Designing a nanobody against a DUF4362 protein

The target is the DUF4362 domain-containing protein from Planomicrobium sp. CPCC 101079, possibly a single domain of it: MLDRHGELTNEERFTAFLKNVTLEKKDRINIISFTTEGDPIGNELIFDGSMIKLVVDSTKDQFGSGKVTEIMCKTIKEAESAEQIDYVLEGCNEGDGDIIVLAKWK

The binder starts as this nanobody, with both chains numbered sequentially: QVQLQESGGGLVQAGGSLRLSCAGSGRSFRFLERAWFRQAPGKEREFVSSISWIDGRTVYRDSVKGRFTIARDNAANAVYLQMNSLKPEDTAVYYCAAIPIGNGGIYWGQGTQVTVSS

The predicted pose of the binder on its target:
Amino acid sequence: MLDRHGELTNEERFTAFLKNVTLEKKDRINIISFTTEGDPIGNELIFDGSMIKLVVDSTKDQFGSGKVTEIMCKTIKEAESAEQIDYVLEGCNEGDGDIIVLAKWK
Amino acid sequence: QVQLQESGGGLVQAGGSLRLSCAGSGRSFRFLERAWFRQAPGKEREFVSSISWIDGRTVYRDSVKGRFTIARDNAANAVYLQMNSLKPEDTAVYYCAAIPIGNGGIYWGQGTQVTVSS
């Protein structure tokens, strides 16, 4: 799945991932996003049947330290506002809050 | 649910300094990046600076390098822009932005006016 600051390709694959989480069916999905400078950041969501691992890979970011960061989270939820739908990882280990992994406008 | 509010703008003489703040309201979130953009009258909005959630890496527009410093305070859900050695060409409305990891969109603040007089 390729995400270019408000333009998504293959949104249907993300919807399928969410359905598989609801069905307790193992799944994984890759999302490539971009920094404001245009460098790619790899994001992988891995559902093992009970927990969701987020893997953020900045090794191809020219300005970053080249780190791969892993965060374990309990659930993914949809949060709707008047303008957009946010998809939020909740119950994540050690950290400063929940993680918005995708937002789309209505 | 995600709301951003800038503060710290104002009128300052050339050579002066200002510190902008951007606070998120309510619930604390992690984002891929926090950033500052600016827009002068009659011009397109332009990138000023960003800071990465992953490792704190910063990026600056060339024209502000050495004068502006971006910082974050994750516990306060805030980002700051320290602006030193201000020039009249820095006059603009400054917007903070938050970029989610998946990036279905960018969350924008309402903007704060910075005016640098000669």

None of these binders has been made or tested, and every structure and binding effect is a prediction.

Problem: The first candidate changes the binder's L to F at position 32 and R to H at position 57. L32 rests against target I41, while R57 forms a salt bridge with target D61 and lies along F63 and G64. Does this improve binding?

Solution: No, it is a predicted regression, and the starting design remains the running best. The complex cannot be modelled reliably. Histidine probably cannot maintain the salt bridge, and phenylalanine may crowd I41, but either mutation could be responsible.

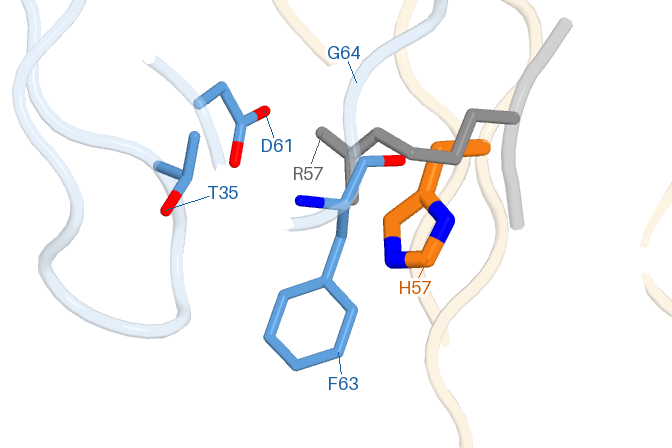
R to H at position 57 near target D61, F63 and G64, with the old side chain gray, the new one orange and target residues blue. Here and below, any dashes link polar atoms that lie close in one sampled model; the text counts only contacts that most of the models share.

Problem: Take R to L at position 30 and Y to G at position 107. Binder R30 hydrogen-bonds to the backbone of the target's E94 to D98 loop, and Y107 hydrogen-bonds to target Q84 and D86 and touches I100. What is the net effect on binding?

Solution: A large predicted loss, with no dependable binding arrangement. Both mutations remove polar groups facing acidic parts of the target, a plausible cause, though their shares cannot be separated.

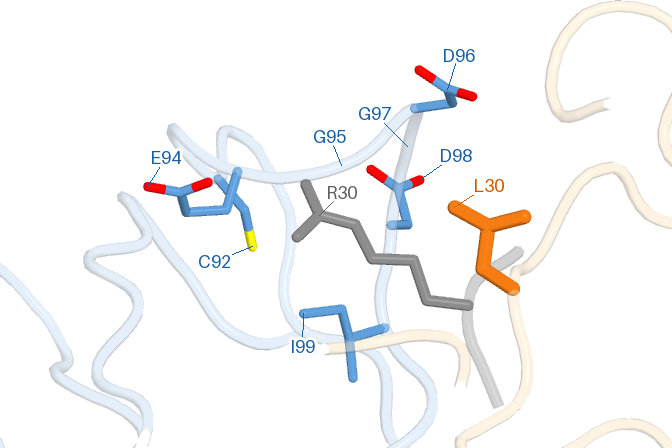
R to L at position 30, beside target residues E94 to I99.

Problem: Binder E33, in CDR1, touches target T35 and hydrogen-bonds to T36, including its backbone. Is complex formation favoured or disfavoured by E to H at position 33?

Solution: Disfavoured, according to the prediction, which leaves the binder's placement uncertain. A histidine ring probably cannot accept hydrogen bonds from T36 the way a carboxylate on a flexible arm can.

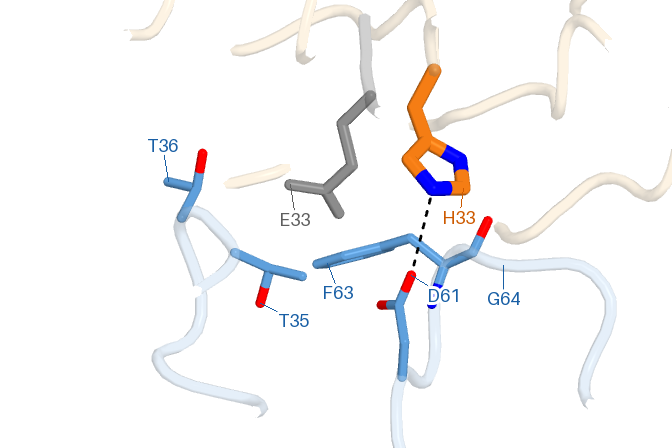
E to H at position 33, with target T35, T36, D61 and F63.

Problem: In CDR3, binder N103 touches target D3 and hydrogen-bonds through its backbone to D3 and G6. Does N to G at position 103 reduce the binder's hold?

Solution: No, the predicted hold is about the same, and the running best stands. Glycine only brushes target D3, S33 and V101 to A103. In this design, the contacts near the target's N-terminus appear to be worth little.

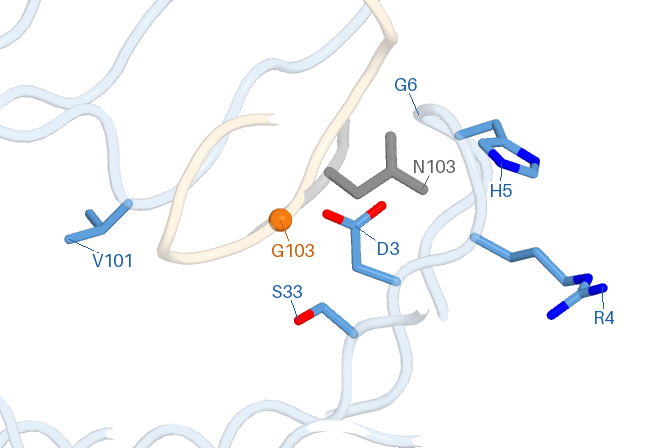
N to G at position 103, near target D3, G6, S33 and V101.

Problem: This candidate pairs E to Y at position 33 with P to R at position 100. Binder E33 bonds to target T36, and binder P100 sits against target I100. Does the pair do anything to binding?

Solution: Yes, it weakens predicted binding, and no convincing complex emerges. Tyrosine removes the carboxylate, while arginine replaces a rigid residue with a flexible, charged one beside a hydrophobic surface. Either could hurt.

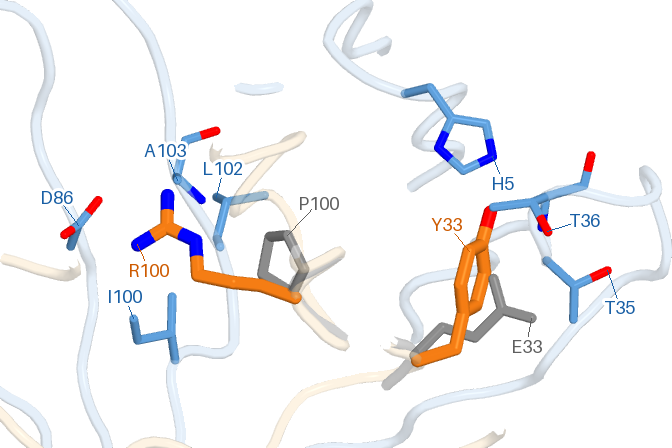
E to Y at position 33 and P to R at position 100, laid onto the earlier design's pose, with target T35, T36, I100 and L102.

Problem: Consider L to Q at position 32 with Y to R at position 107. Binder L32 touches target I41, and Y107 meets target Q84, D86 and I100. Is this an improvement?

Solution: No; predicted binding is neither clearly better nor worse, so neither mutation is kept. Q32 hydrogen-bonds to target S33 and the F34 backbone, and R107 forms a salt bridge with target D86. Binder E33 and I99 lose some contact with target T36, so the gains may simply offset the losses.

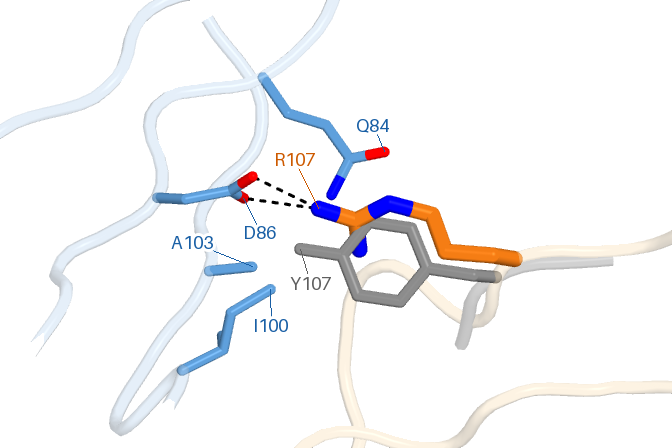
Y to R at position 107, with target Q84, D86, I100 and A103.

Problem: E to D at position 33 keeps the charge of the binder residue bonded to target T36 but shortens it by one carbon. What is the net effect?

Solution: A large loss in predicted binding, with no trustworthy model of the complex. Charge alone is apparently insufficient: the carboxylate probably needs glutamate's length to reach T36.

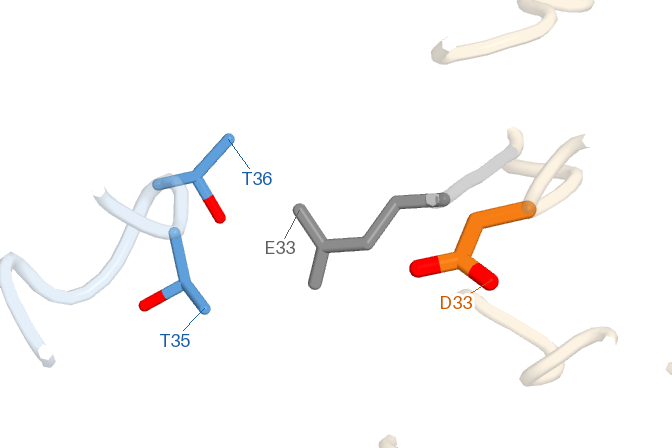
E to D at position 33, beside target T35 and T36.

Problem: Two CDR3 mutations come together, G to A at position 102 and G to V at position 105. Binder G102 pairs its backbone with target V101, and G105 only grazes target G6. Is complex formation favoured or disfavoured?

Solution: Strongly favoured in the prediction, and this candidate becomes the running best. A102 keeps the backbone bond and nestles against target I31 and V101. V105 pairs its backbone with target A103 and lies against A103, K104 and W105. Binder R30 also gains a backbone bond to target I100. Replacing the glycines probably stiffens the loop and extends its fit along the target's last strand, though neither mutation can be credited alone.

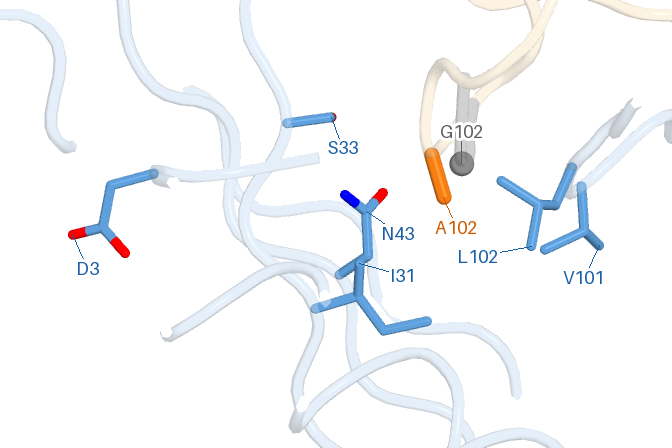
G to A at position 102, with target I31, S33, V101 and L102.

Problem: On the new running best, try R to L at position 27 and Y to F at position 107. Binder R27 forms salt bridges with target E90 and D98. Y107 hydrogen-bonds to target D86 and touches I100 and A103. Does this reduce the binder's hold?

Solution: Yes, the predicted hold is greatly reduced, and the binder has no well-defined position. Losing both a positive charge and a hydroxyl probably leaves the target's carboxylates without partners, but which loss matters more is unresolved.

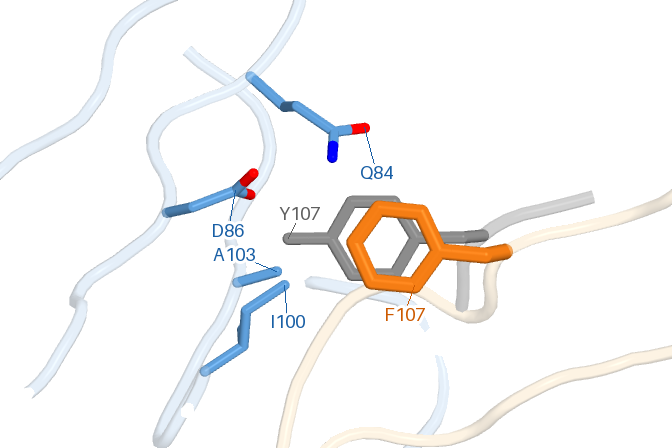
Y to F at position 107, with target Q84, D86, I100 and A103.

Problem: Next come R to H at position 27 and R to Y at position 30. Binder R27 pairs with target E90 and D98, and R30 now forms a salt bridge with target E94 alongside its backbone bonds. Does this do anything to binding?

Solution: Yes, it sharply weakens predicted binding, leaving no reliable complex. The acidic patch on the target probably needs positive charge, which these rings largely lack.

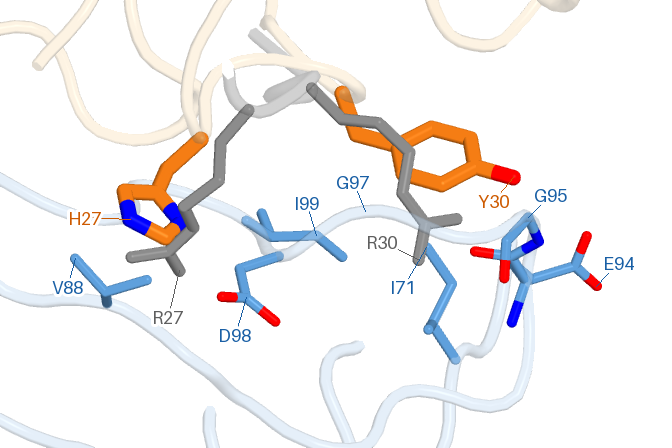
R to H at position 27 and R to Y at position 30, near target V88, E94, D98 and I99.

Problem: E to H at position 33 returns, now with A102 and V105 in the binder. E33 still touches target T35 and hydrogen-bonds to T36. Is it an improvement here?

Solution: No, it is a large predicted regression. H33 makes only glancing contact with target T35, D61 and F63, and binder V2, P100 and N103 lose contacts too. The bonds to T36 seem to help seat the wider interface.

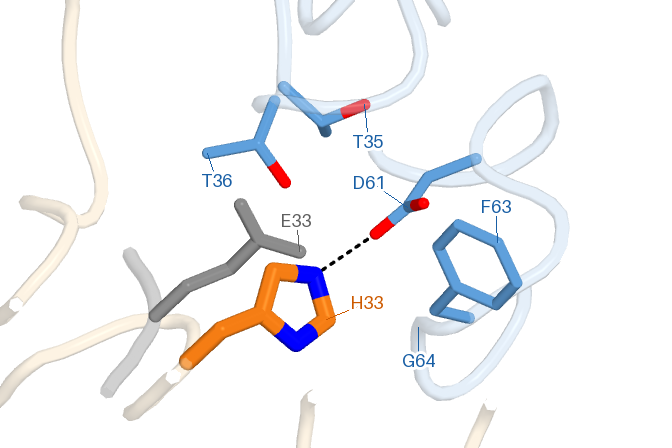
E to H at position 33, with target T35, T36, D61 and F63.

Problem: Binder R30 pairs with target E94, bonds to the backbone of G97, D98 and I100, and touches D96 and I99. What is the net effect of R to F at position 30?

Solution: A net loss in predicted binding. F30 keeps the backbone pairing with D98 and I100 and leans on target I71 and I99, but the links to E94 and G97 disappear. Hydrophobic contact apparently does not repay those polar bonds.

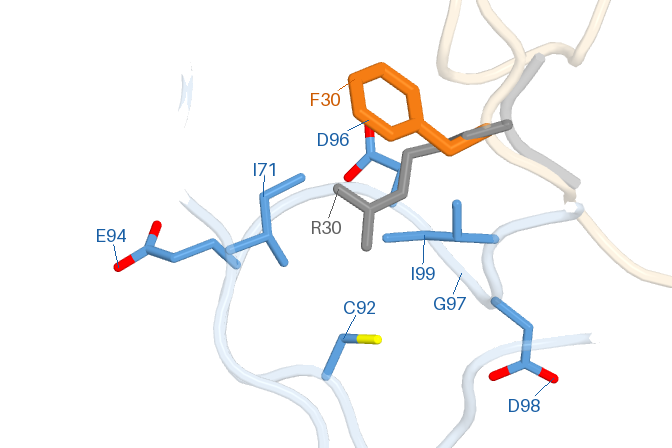
R to F at position 30, with target I71, E94, G97 and I99.

Problem: This candidate combines E to D at position 33 with I to P at position 101. Binder E33 bonds to target T36, while I101 touches target I99 and hydrogen-bonds through its backbone to S33, I100 and V101. Is complex formation favoured or disfavoured?

Solution: Heavily disfavoured in the prediction, with no credible docked arrangement. Proline has no backbone NH and could disrupt the strand pairing. However, aspartate at 33 was costly by itself earlier, so the proline's effect is unknown.

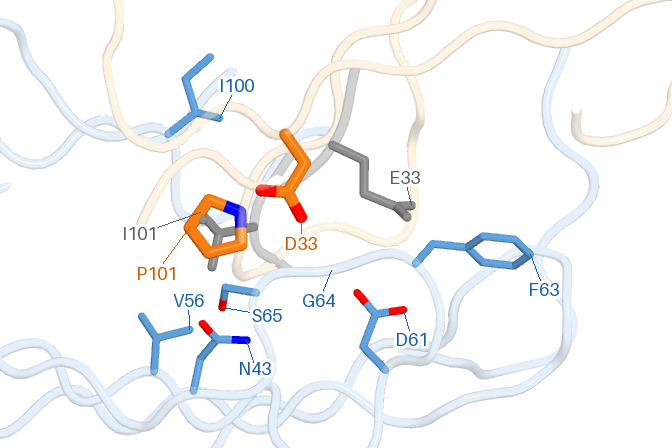
E to D at position 33 and I to P at position 101, with target N43, V56, F63 and I100.

Problem: Binder L32 rests against I41, in a target strand. Does L to T at position 32 reduce the binder's hold?

Solution: Yes, the predicted hold is reduced. T32 finds no lasting partner, and binder V2, F29 and R30 lose contacts, although F31 and W53 gain some. Threonine may be too short either to reach I41 or to make the substitute bonds seen with glutamine.

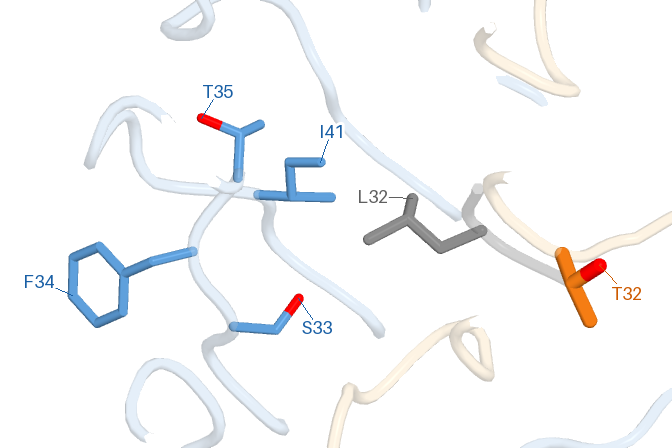
L to T at position 32, with target S33, F34, T35 and I41.

Problem: Take G to F at position 104 and V to I at position 105. Binder G104 just skims target L102 and A103, while V105 touches target A103 to W105 and pairs with the A103 backbone. Does this do anything to binding?

Solution: Yes, it greatly weakens predicted binding. F104 reaches target G6, E7, L8 and L102, and I105 still touches A103 to W105. Yet the backbone bonds from I105 to target A103 and from binder I101 to target V101 are gone. The added bulk may push CDR3 off the strand, though neither mutation is isolated.

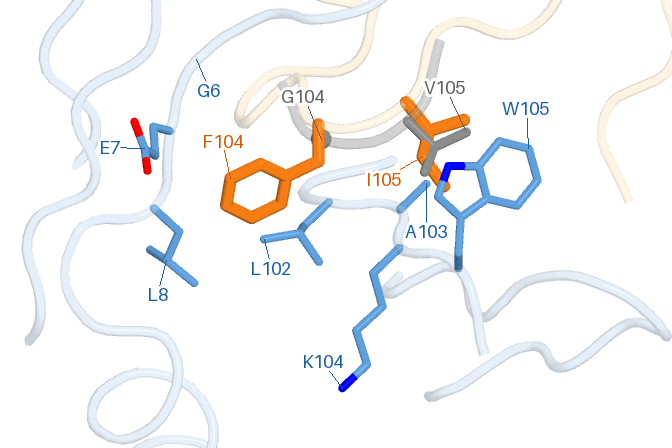
G to F at position 104 and V to I at position 105, with target G6, L8, A103 and W105.

Problem: R to L at position 30 now comes alone, replacing the binder arginine that engages target E94, G97, D98 and I100. Does it improve binding?

Solution: No, it is a predicted regression. L30 retains the backbone bond to D98 and contact with target I99 but loses the rest. As with phenylalanine, a nonpolar side chain seems a poor match for this acidic loop.

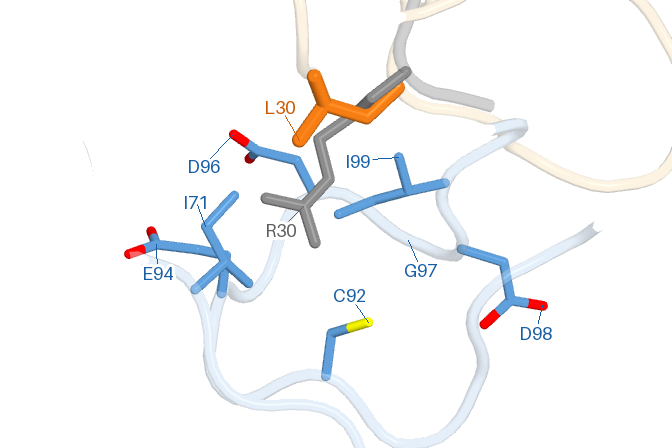
R to L at position 30, with target E94, G97, D98 and I99.

Problem: Binder Y107 hydrogen-bonds to target D86 and covers I100 and A103. What is the net effect of Y to G at position 107 alone?

Solution: A large predicted loss, and the complex can no longer be placed with confidence. Since arginine was tolerated in an earlier pair, the requirement may be a long side chain that can bond to D86.

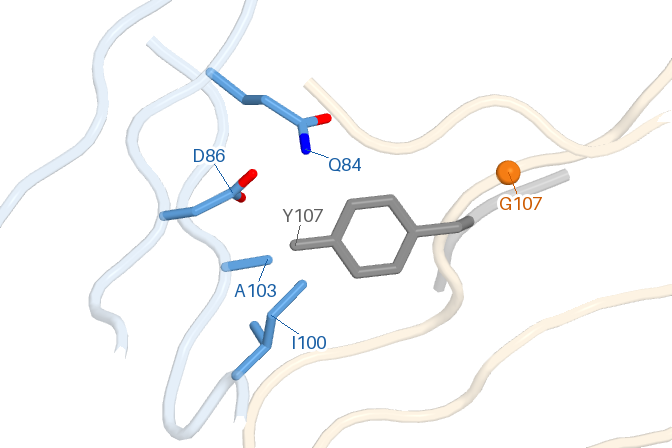
Y to G at position 107, with target Q84, D86, I100 and A103.

Problem: Binder V105 lies against target A103, K104 and W105, its backbone paired with A103. Is complex formation favoured or disfavoured by V to L at position 105?

Solution: Favoured in the prediction, making this the running best. L105 keeps those contacts and also reaches target Q84. Elsewhere, binder V59 gains contact with target F63 and S50 loses a bond to target T36. Leucine's longer reach probably fills the site better without disturbing the backbone.

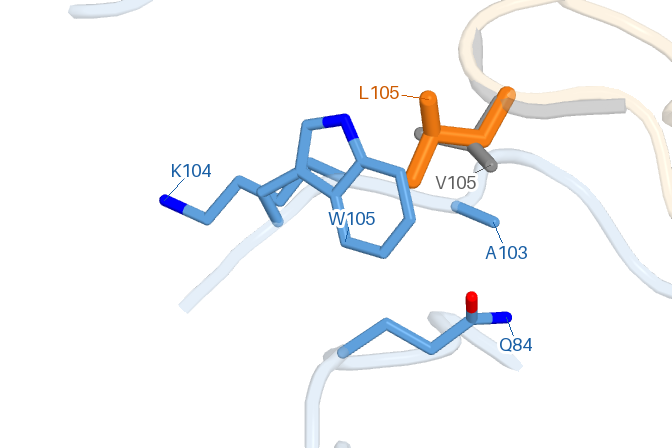
V to L at position 105, with target Q84, A103, K104 and W105.

Problem: With A102 and L105 in place, binder N103 touches target S33 and hydrogen-bonds to the F34 backbone. Does N to G at position 103 reduce the hold in this setting?

Solution: Yes, the predicted hold drops steeply. Glycine makes only faint contact with target S33 and V101 to A103, and binder R27 loses its salt bridge with target E90. The same mutation was neutral in the starting design, so N103 probably matters now because it has different partners in the altered loop.

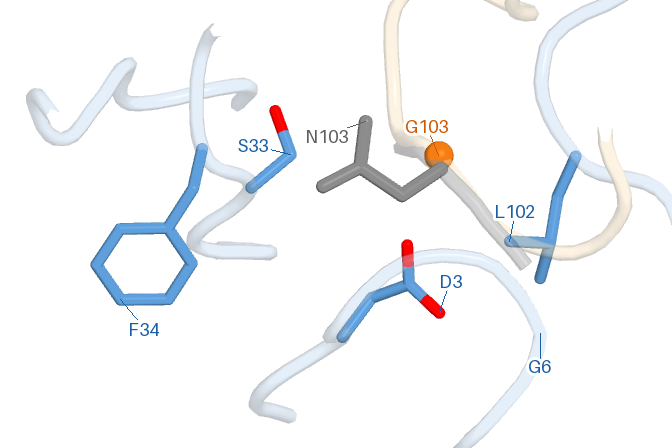
N to G at position 103, near target S33, F34 and L102.

The best design overall differs from the start by G to A at position 102 and G to L at position 105. Its predicted binding is far better, and its modelled interface is moderately confident: QVQLQESGGGLVQAGGSLRLSCAGSGRSFRFLERAWFRQAPGKEREFVSSISWIDGRTVYRDSVKGRFTIARDNAANAVYLQMNSLKPEDTAVYYCAAIPIANGLIYWGQGTQVTVSS

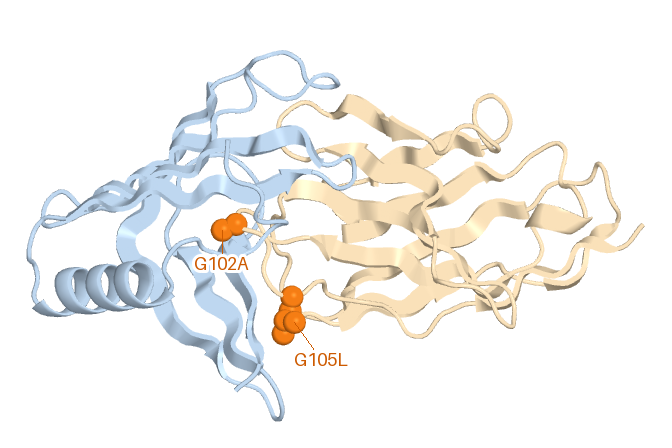
The whole final complex, with the target pale blue, the binder pale orange and the side chains that differ from the start as orange spheres.

The predictions favour a binder whose CDR3 pairs its backbone along the target's last strand, from I100 to A103. They favour alanine at binder position 102, beside target I31 and V101, together with leucine at 105, against target Q84 and A103 to W105. In that loop, asparagine at 103 is preferred for its bond to target F34.

Around this core, the favoured binder has glutamate at 33 to reach target T36, arginine at 30 for the acidic loop, leucine at 32 against target I41, and tyrosine at 107 to bond to target D86. Keeping R27, R57, P100, I101 and G104 also looks prudent, though each was changed only in a pair. The predictions argue against shortening or replacing E33, putting nonpolar residues at 30, shrinking 32 or 107, and adding bulk that costs CDR3 its backbone bonds.